# Shaping a minibinder against a PadR transcription regulator

We begin with a 94-residue helical minibinder, sitting with its third helix laid across the target and its second helix alongside. The target is a bacterial protein containing the N-terminal domain of a PadR transcription regulator. Every structure and binding effect here is inferred by computation rather than observed.

The target sequence: MTQSQLDKIRLELRRGVLVLAVLASLKEAHYGYSLRKQLNDNGIEIDEGTLYPLIRRLAEQGLLDSEWQQGEGRERRYYQLSASGHSLLGQLTDEWQQLNGALSNLLGVKPEETA

The starting binder: MSEVIEKFIRLYERIAAAYPKSPKLLRKMRRVLELLVELIRSENIDEEALEDLFDDLMEYLFEIFFEDNGDIEVDEEQREFVRELEELFAEALQ

Here is the predicted structure of the unmutated complex.
Amino acid sequence: MTQSQLDKIRLELRRGVLVLAVLASLKEAHYGYSLRKQLNDNGIEIDEGTLYPLIRRLAEQGLLDSEWQQGEGRERRYYQLSASGHSLLGQLTDEWQQLNGALSNLLGVKPEETA
Amino acid sequence: MSEVIEKFIRLYERIAAAYPKSPKLLRKMRRVLELLVELIRSENIDEEALEDLFDDLMEYLFEIFFEDNGDIEVDEEQREFVRELEELFAEALQ
């Protein structure tokens, strides 16, 4: 398998996780830099050409609230989950946990370390 | 140093000429550019502050694109502006 073929497969997996990661991060208000930093600190690297269009799409779907806030001599647009965004995050978290369980069975990894 | 500041100003002027219908966003972008110039001229390099200002510039640039396009997709000319801004930021960190 070439590196290019592997990169394409990795991209498919990452796209399924990226929306969930952005929604989870936006439980608290963030502006662009702080959001990108939080994602990077958690091992989710994303370029600006992917992140900004995704944020805009989520906001257009009513999943994010945004506002301009004045601070430190300049205005910044802050984002956070709307009520609909919180509801979707909950649903996607449940679905991810269900998928994680199913994948663990297929991969032969047992999550029996819970009480 | 003076050379990279001049390049940022010229790039901003090209963006402003290309998007004359976004005066509010351009003013916000210009204010961030002024802060970035002040930081570079101070010779007290705070990389975190520089990264924060760069991200604000980038965010305003995408907001200008979205306002102009009425859509989230960016065209090749817009991607070139993004690449040029990224190159200048890398130069400023040197």

The binder's third helix presents a row of acids to a surface rich in arginine and tyrosine. Binder D52 and D56 form salt bridges with target R74 and R76, binder E59 hydrogen-bonds to target Y79, and binder E63 pairs with target R56 and R77. From the second helix, binder V32 and L35 rest against target R74.

Every substitution is in the binder, and each mutant is built on the best design so far, which we call the current lead.

## 1. Position 48

We start with E to W at position 48, and the predicted verdict is a loss. In the current lead, binder E48 only grazes target Y33. With tryptophan there, the binder cannot be placed reliably on the target, so we have no new contacts to explain the result. The glutamate stays.

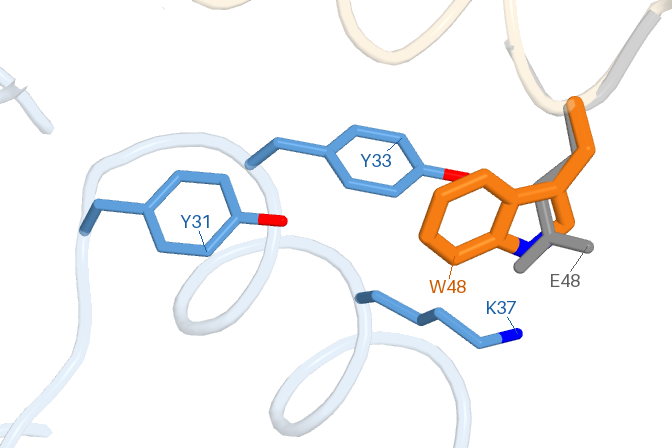
E to W at position 48, laid onto the earlier design's pose, with the old side chain gray, the new one orange, and target Y31, Y33 and K37 blue. Only one of the repeated predictions is pictured each time, with dashes for its possible hydrogen bonds; the text follows the consensus of the predictions, so the two can differ.

## 2. Position 63

The mutant with E to L at position 63 shows a large gain in predicted affinity and becomes the current lead. The glutamate's salt bridges to target R56 and R77 disappear, and the leucine settles against target W68. Charged groups pay a price for shedding water, so covering an aromatic ring with a nonpolar side chain may be worth more here than those ion pairs.

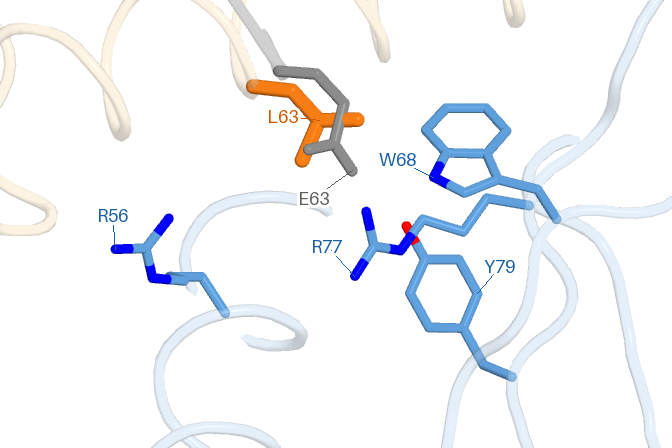
E to L at position 63, with target R56, W68, R77 and Y79.

## 3. Position 32

With V to L at position 32, the modelled interface is likely far worse than the current lead's, so valine stays. The valine just brushes target R74, while the longer leucine presses against it. Meanwhile, binder R31 loses its hydrogen bond to the backbone of target G73. Perhaps the extra bulk disturbs how the second helix meets this target loop.

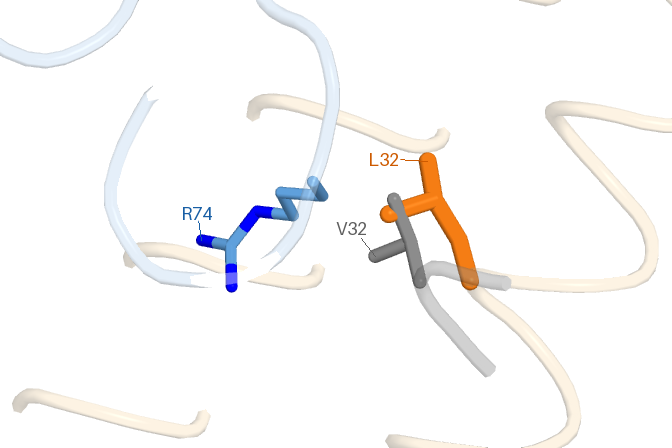
V to L at position 32, beside target R74.

## 4. Position 54

Next comes F to Y at position 54, which neither helps nor hurts predicted binding appreciably. Both rings make only glancing contact with target E48, and the added hydroxyl finds no partner on the target. We keep the phenylalanine.

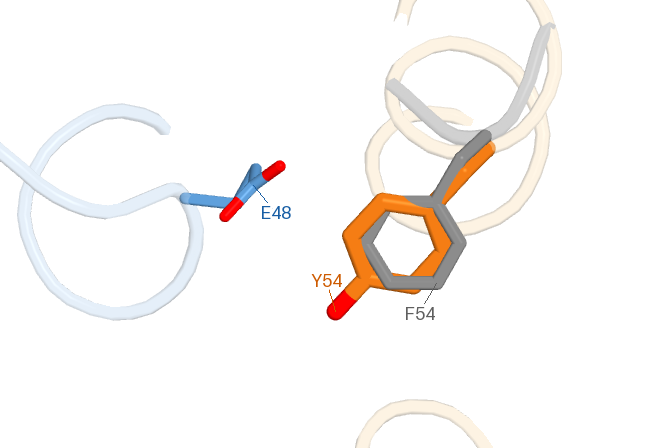
F to Y at position 54, beside target E48.

## 5. Position 25

For L to E at position 25, the prediction is a large step back, and the current lead stands. The leucine, on the second helix, lies against target W68, whereas the glutamate holds no lasting contact with the target. As at position 63, the surface around that tryptophan seems to suit a hydrocarbon better than a carboxylate.

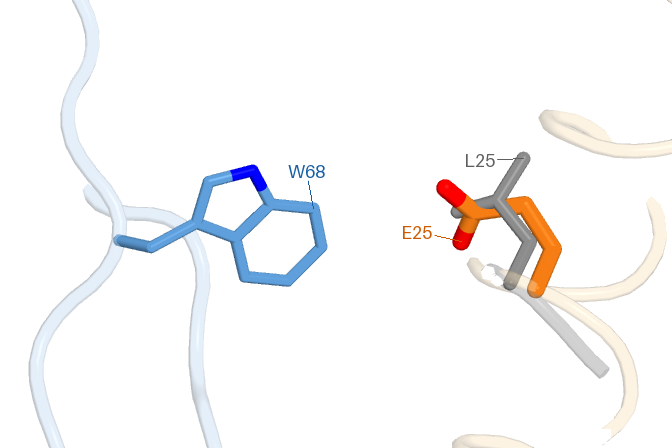
L to E at position 25, beside target W68.

## 6. Position 89

If the binder acquires F to K at position 89, the complex is expected to be more stable, and we carry this forward. The phenylalanine, on the fourth helix, has no consistent partner on the target. The lysine forms a salt bridge with target E48, although it also comes near the positive target R36.

Notice that target E48 sits close to binder D55, so a positive charge may ease the repulsion between acids. Binder E51 also gains a salt bridge to target R36, while itself approaching target E48.

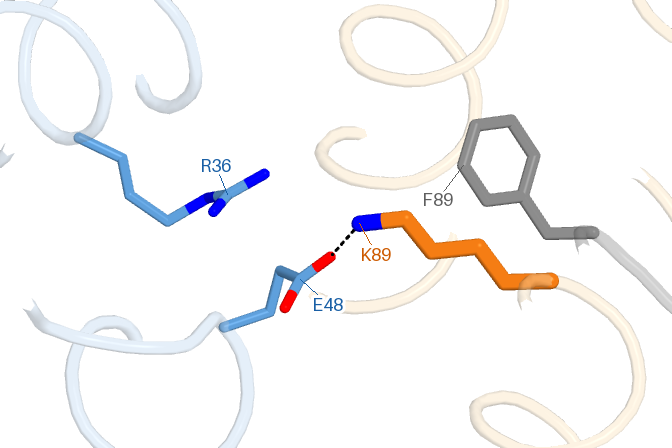
F to K at position 89, with target R36 and E48.

## 7. Positions 35, 55 and 66

Now take L to Q at position 35, D to S at position 55 and F to E at position 66 together. The computed verdict is a loss, and the current lead is unchanged.

Binder Q35 hydrogen-bonds to target R74, where the leucine simply leans on it. Binder E66 adds a salt bridge to target R56 but lacks the ring's contact with target E60. Binder S55 gives up the aspartate's salt bridge to target R36. This mutant alone cannot tell us which change is responsible.

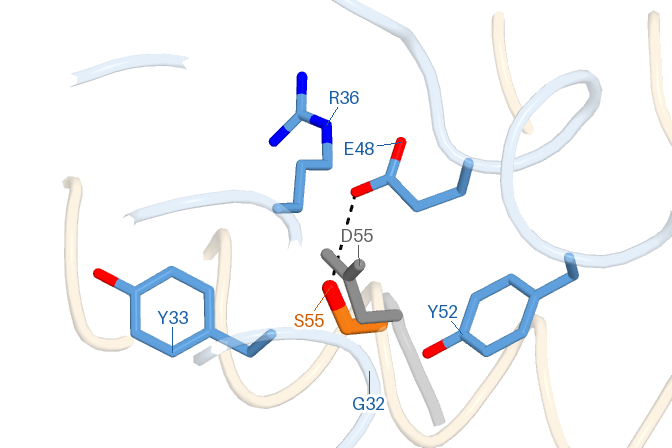
D to S at position 55, with target G32, Y33, R36, E48 and Y52.

## 8. Positions 54, 59 and 70

This mutant combines F to Y at position 54, E to S at position 59 and G to A at position 70. It loses predicted affinity, so we set it aside.

Binder Y54 lets go of target E48, which the phenylalanine now touches. The short S59 still meets target Y52 but loses both packing and a hydrogen bond with target Y79. Binder position 70, in a loop, hardly reaches the target either way. Losing the hold on that tyrosine is a plausible cause, though it is not isolated.

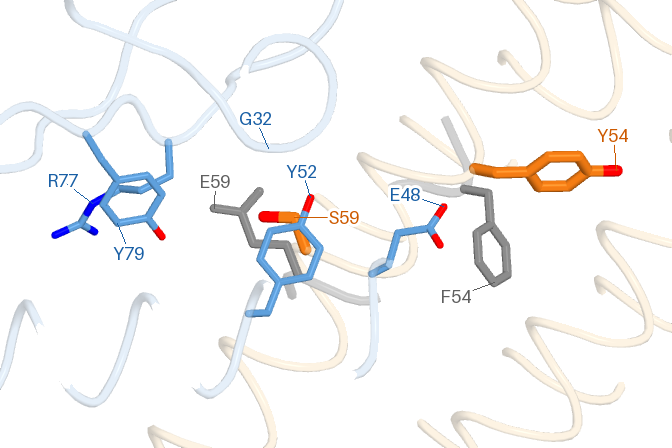
E to S at position 59 and F to Y at position 54, with target G32, E48, Y52, R77 and Y79.

## 9. Position 52

With D to H at position 52, the predicted interface is likely much poorer than the current lead's, and aspartate stays. The aspartate bridges to both R74 and R76 of the target. Histidine hydrogen-bonds to target Y31 and R76 and stays against target Y33, but it makes neither salt bridge. Binder E51 also loses its bridge to target R36. A mostly neutral ring appears to be a poor replacement for a charge beside two arginines.

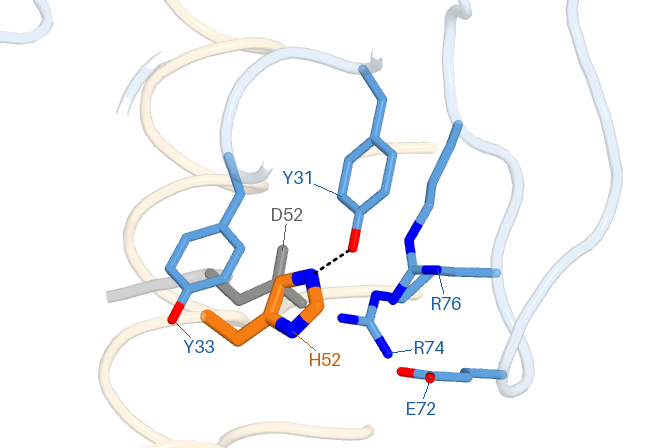
D to H at position 52, with target Y31, Y33, E72, R74 and R76.

## 10. Positions 35, 60 and 66

Here we evaluate L to Q at position 35, Y to L at position 60 and F to E at position 66. Together they help predicted binding, and all three enter the current lead.

Binder Q35 hydrogen-bonds to target R74 and to the backbone of target E72 and G73, which a leucine side chain cannot do. Binder E66 pairs with target R56. Binder L60 only skims target W68 and lacks the tyrosine's hydrogen bond to the backbone of target E75. The credit belongs to the group, but since mutant 7 shares two of these substitutions, its serine becomes a suspect.

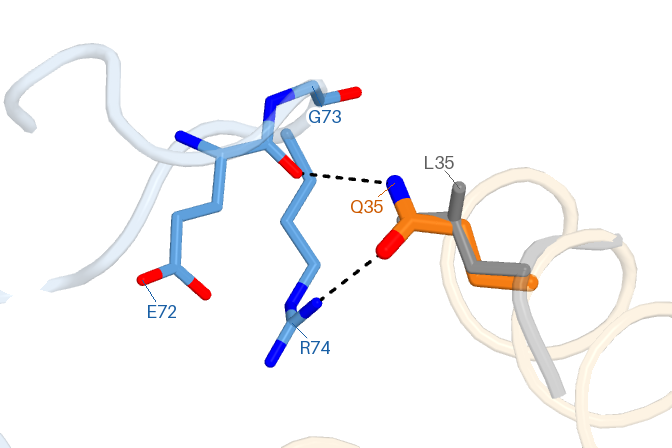
L to Q at position 35, with target E72, G73 and R74.

## 11. Position 55

On its own, D to S at position 55 is a large predicted regression, so we keep the aspartate. Serine still touches target Y33 and hydrogen-bonds to target Y52, and it removes a negative charge near target E48. However, the packing and salt bridge with target R36 vanish, and binder K89 fits less closely against target E48. The aspartate seems to support this whole cluster of charges, which may also explain mutant 7.

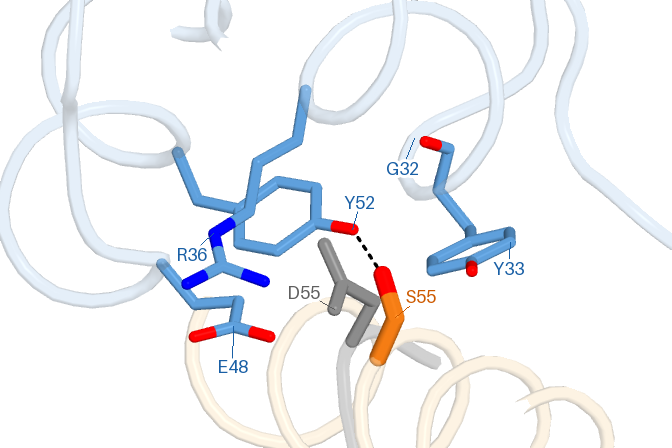
D to S at position 55, among target G32, Y33, R36, E48 and Y52.

## 12. Position 51

Given E to D at position 51, the complex is expected to be about as stable as before, and the current lead stands. The shorter acid remains against target Y33 but no longer bridges to target R36. That ion pair is apparently dispensable from this position, a reminder that salt bridges differ in value.

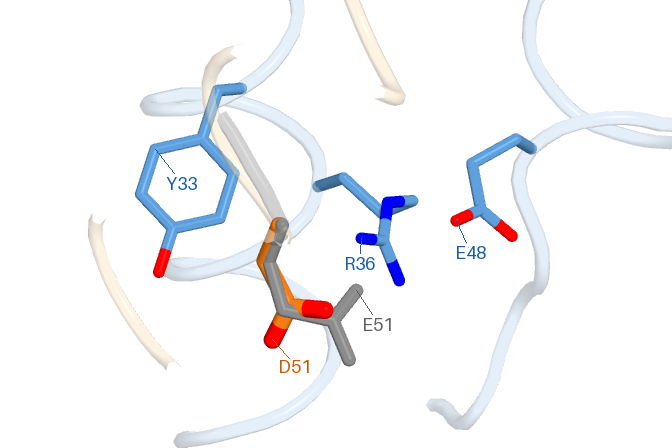
E to D at position 51, with target Y33, R36 and E48.

## 13. Positions 35, 52 and 59

Consider Q to D at position 35, D to Y at position 52 and E to V at position 59. The predicted verdict is a heavy loss, and none is kept. In the current lead, these positions respectively hold the target's E72 to R74 stretch, its R74 and R76 pair, and its Y52 and Y79. The mutant yields no trustworthy arrangement on the target, so we can neither describe new contacts nor divide the blame.

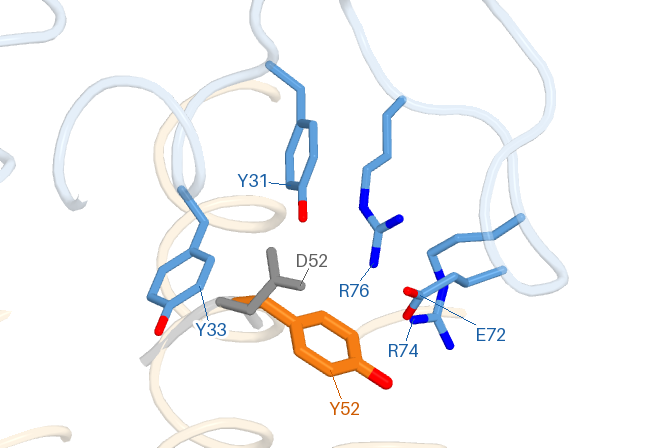
D to Y at position 52, with target Y31, Y33, E72, R74 and R76.

## 14. Position 59

The mutant with E to Y at position 59 shows a steep drop in predicted affinity, so glutamate stays. Tyrosine preserves the contacts with target Y52 and Y79, including the hydrogen bond, and adds packing against target R56 and R77. Those contacts do not explain the drop. Possibly the ring is too bulky, or this arginine-rich area favors a negative charge.

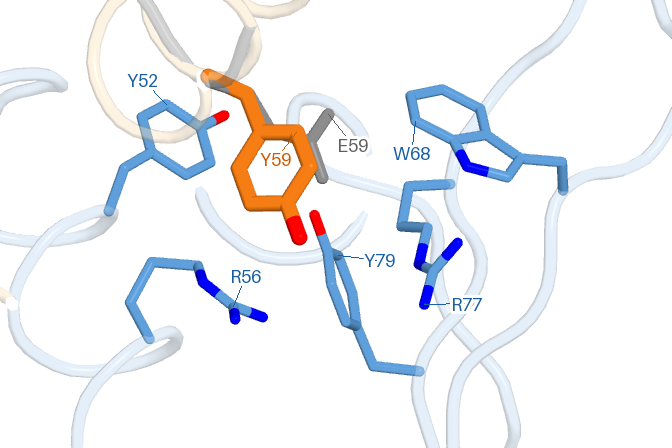
E to Y at position 59, with target Y52, R56, W68, R77 and Y79.

## 15. Position 52

With D to Y at position 52 alone, the modelled interface is likely far worse, and we keep the current lead. The ring spreads over target Y31, Y33, R74 and R76 and hydrogen-bonds to the last of these, but both of the aspartate's salt bridges are gone. As with histidine, broader contact seems unable to repay the missing charge.

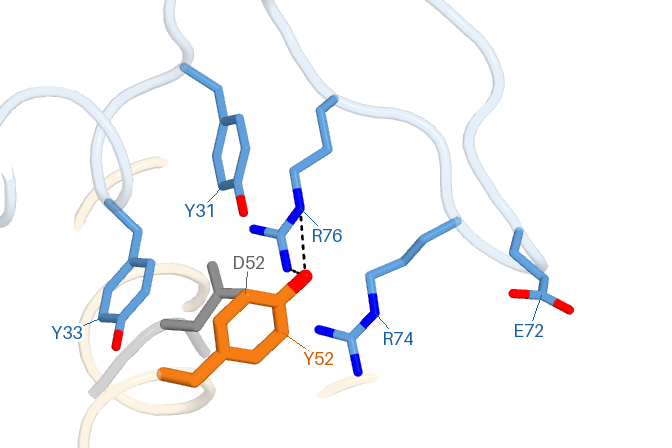
D to Y at position 52, among target Y31, Y33, E72, R74 and R76.

## 16. Position 55

We turn to D to E at position 55, which hurts predicted binding badly and is dropped. Glutamate retains the salt bridge to target R36 and the hydrogen bond to target Y52. But it now presses against target E48, a like charge, and binder K89 loses its packing there, just as with serine. Charge alone is evidently insufficient, and the aspartate's short reach probably matters too.

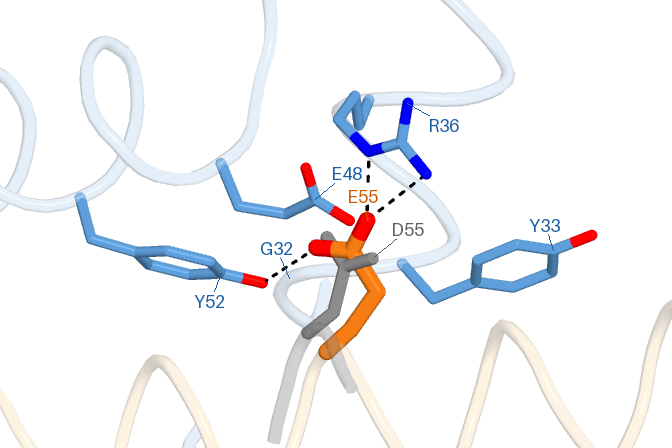
D to E at position 55, with target G32, Y33, R36, E48 and Y52.

## 17. Position 72

If the binder takes I to L at position 72, the predicted stability of the complex is about the same. From this binder loop, both side chains rest on target R56 and E60. Leucine also reaches target R57 without clear benefit, so isoleucine stays.

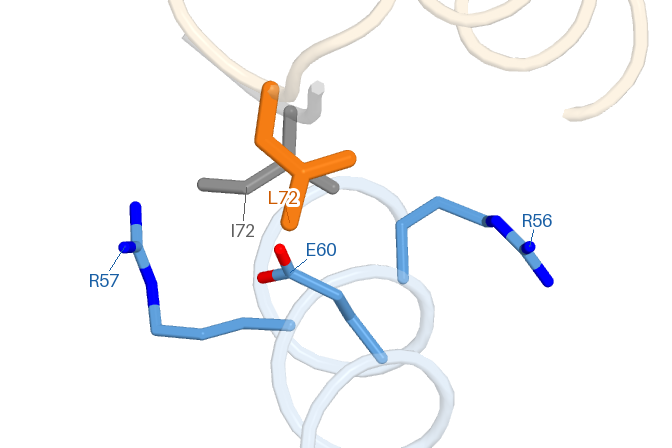
I to L at position 72, with target R56, R57 and E60.

## What this target wants from a binder

The best design overall is mutant 10, with a confidently modelled interface and far better predicted binding than the start. It carries L to Q at position 35, Y to L at position 60, E to L at position 63, F to E at position 66 and F to K at position 89.

Its sequence: MSEVIEKFIRLYERIAAAYPKSPKLLRKMRRVLEQLVELIRSENIDEEALEDLFDDLMELLFLIFEEDNGDIEVDEEQREFVRELEELKAEALQ

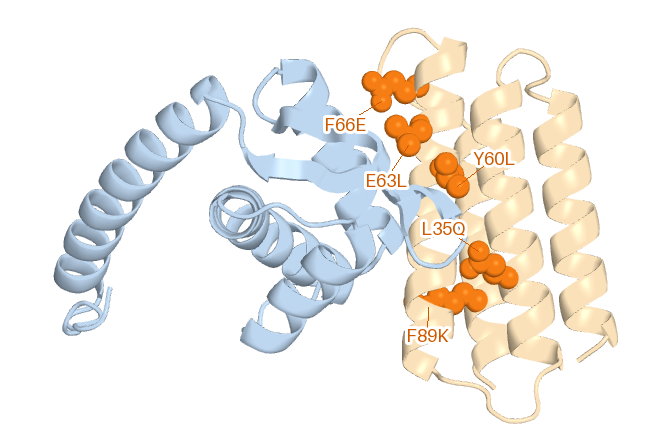
The whole final complex, with the target pale blue, the binder pale orange and the side chains that differ from the start as orange spheres.

The predictions favor three well-fitted acids on the binder's third helix: D52 against target R74 and R76, D55 against target R36 and Y52, and E59 against target Y52 and Y79. Around them, they favor leucine over glutamate at binder positions 25 and 63, near target W68, and lysine at position 89, opposite target E48. Binder Q35, L60 and E66 are favored as a set. The conservative single substitutions at binder positions 51, 54 and 72 make little difference.

The predictions argue against aromatic rings at binder positions 48, 52 and 59, against enlarging V32 to leucine, and against lengthening or neutralizing D55. On this surface, they reward a side chain of suitable charge and size more reliably than one that simply touches more of the target.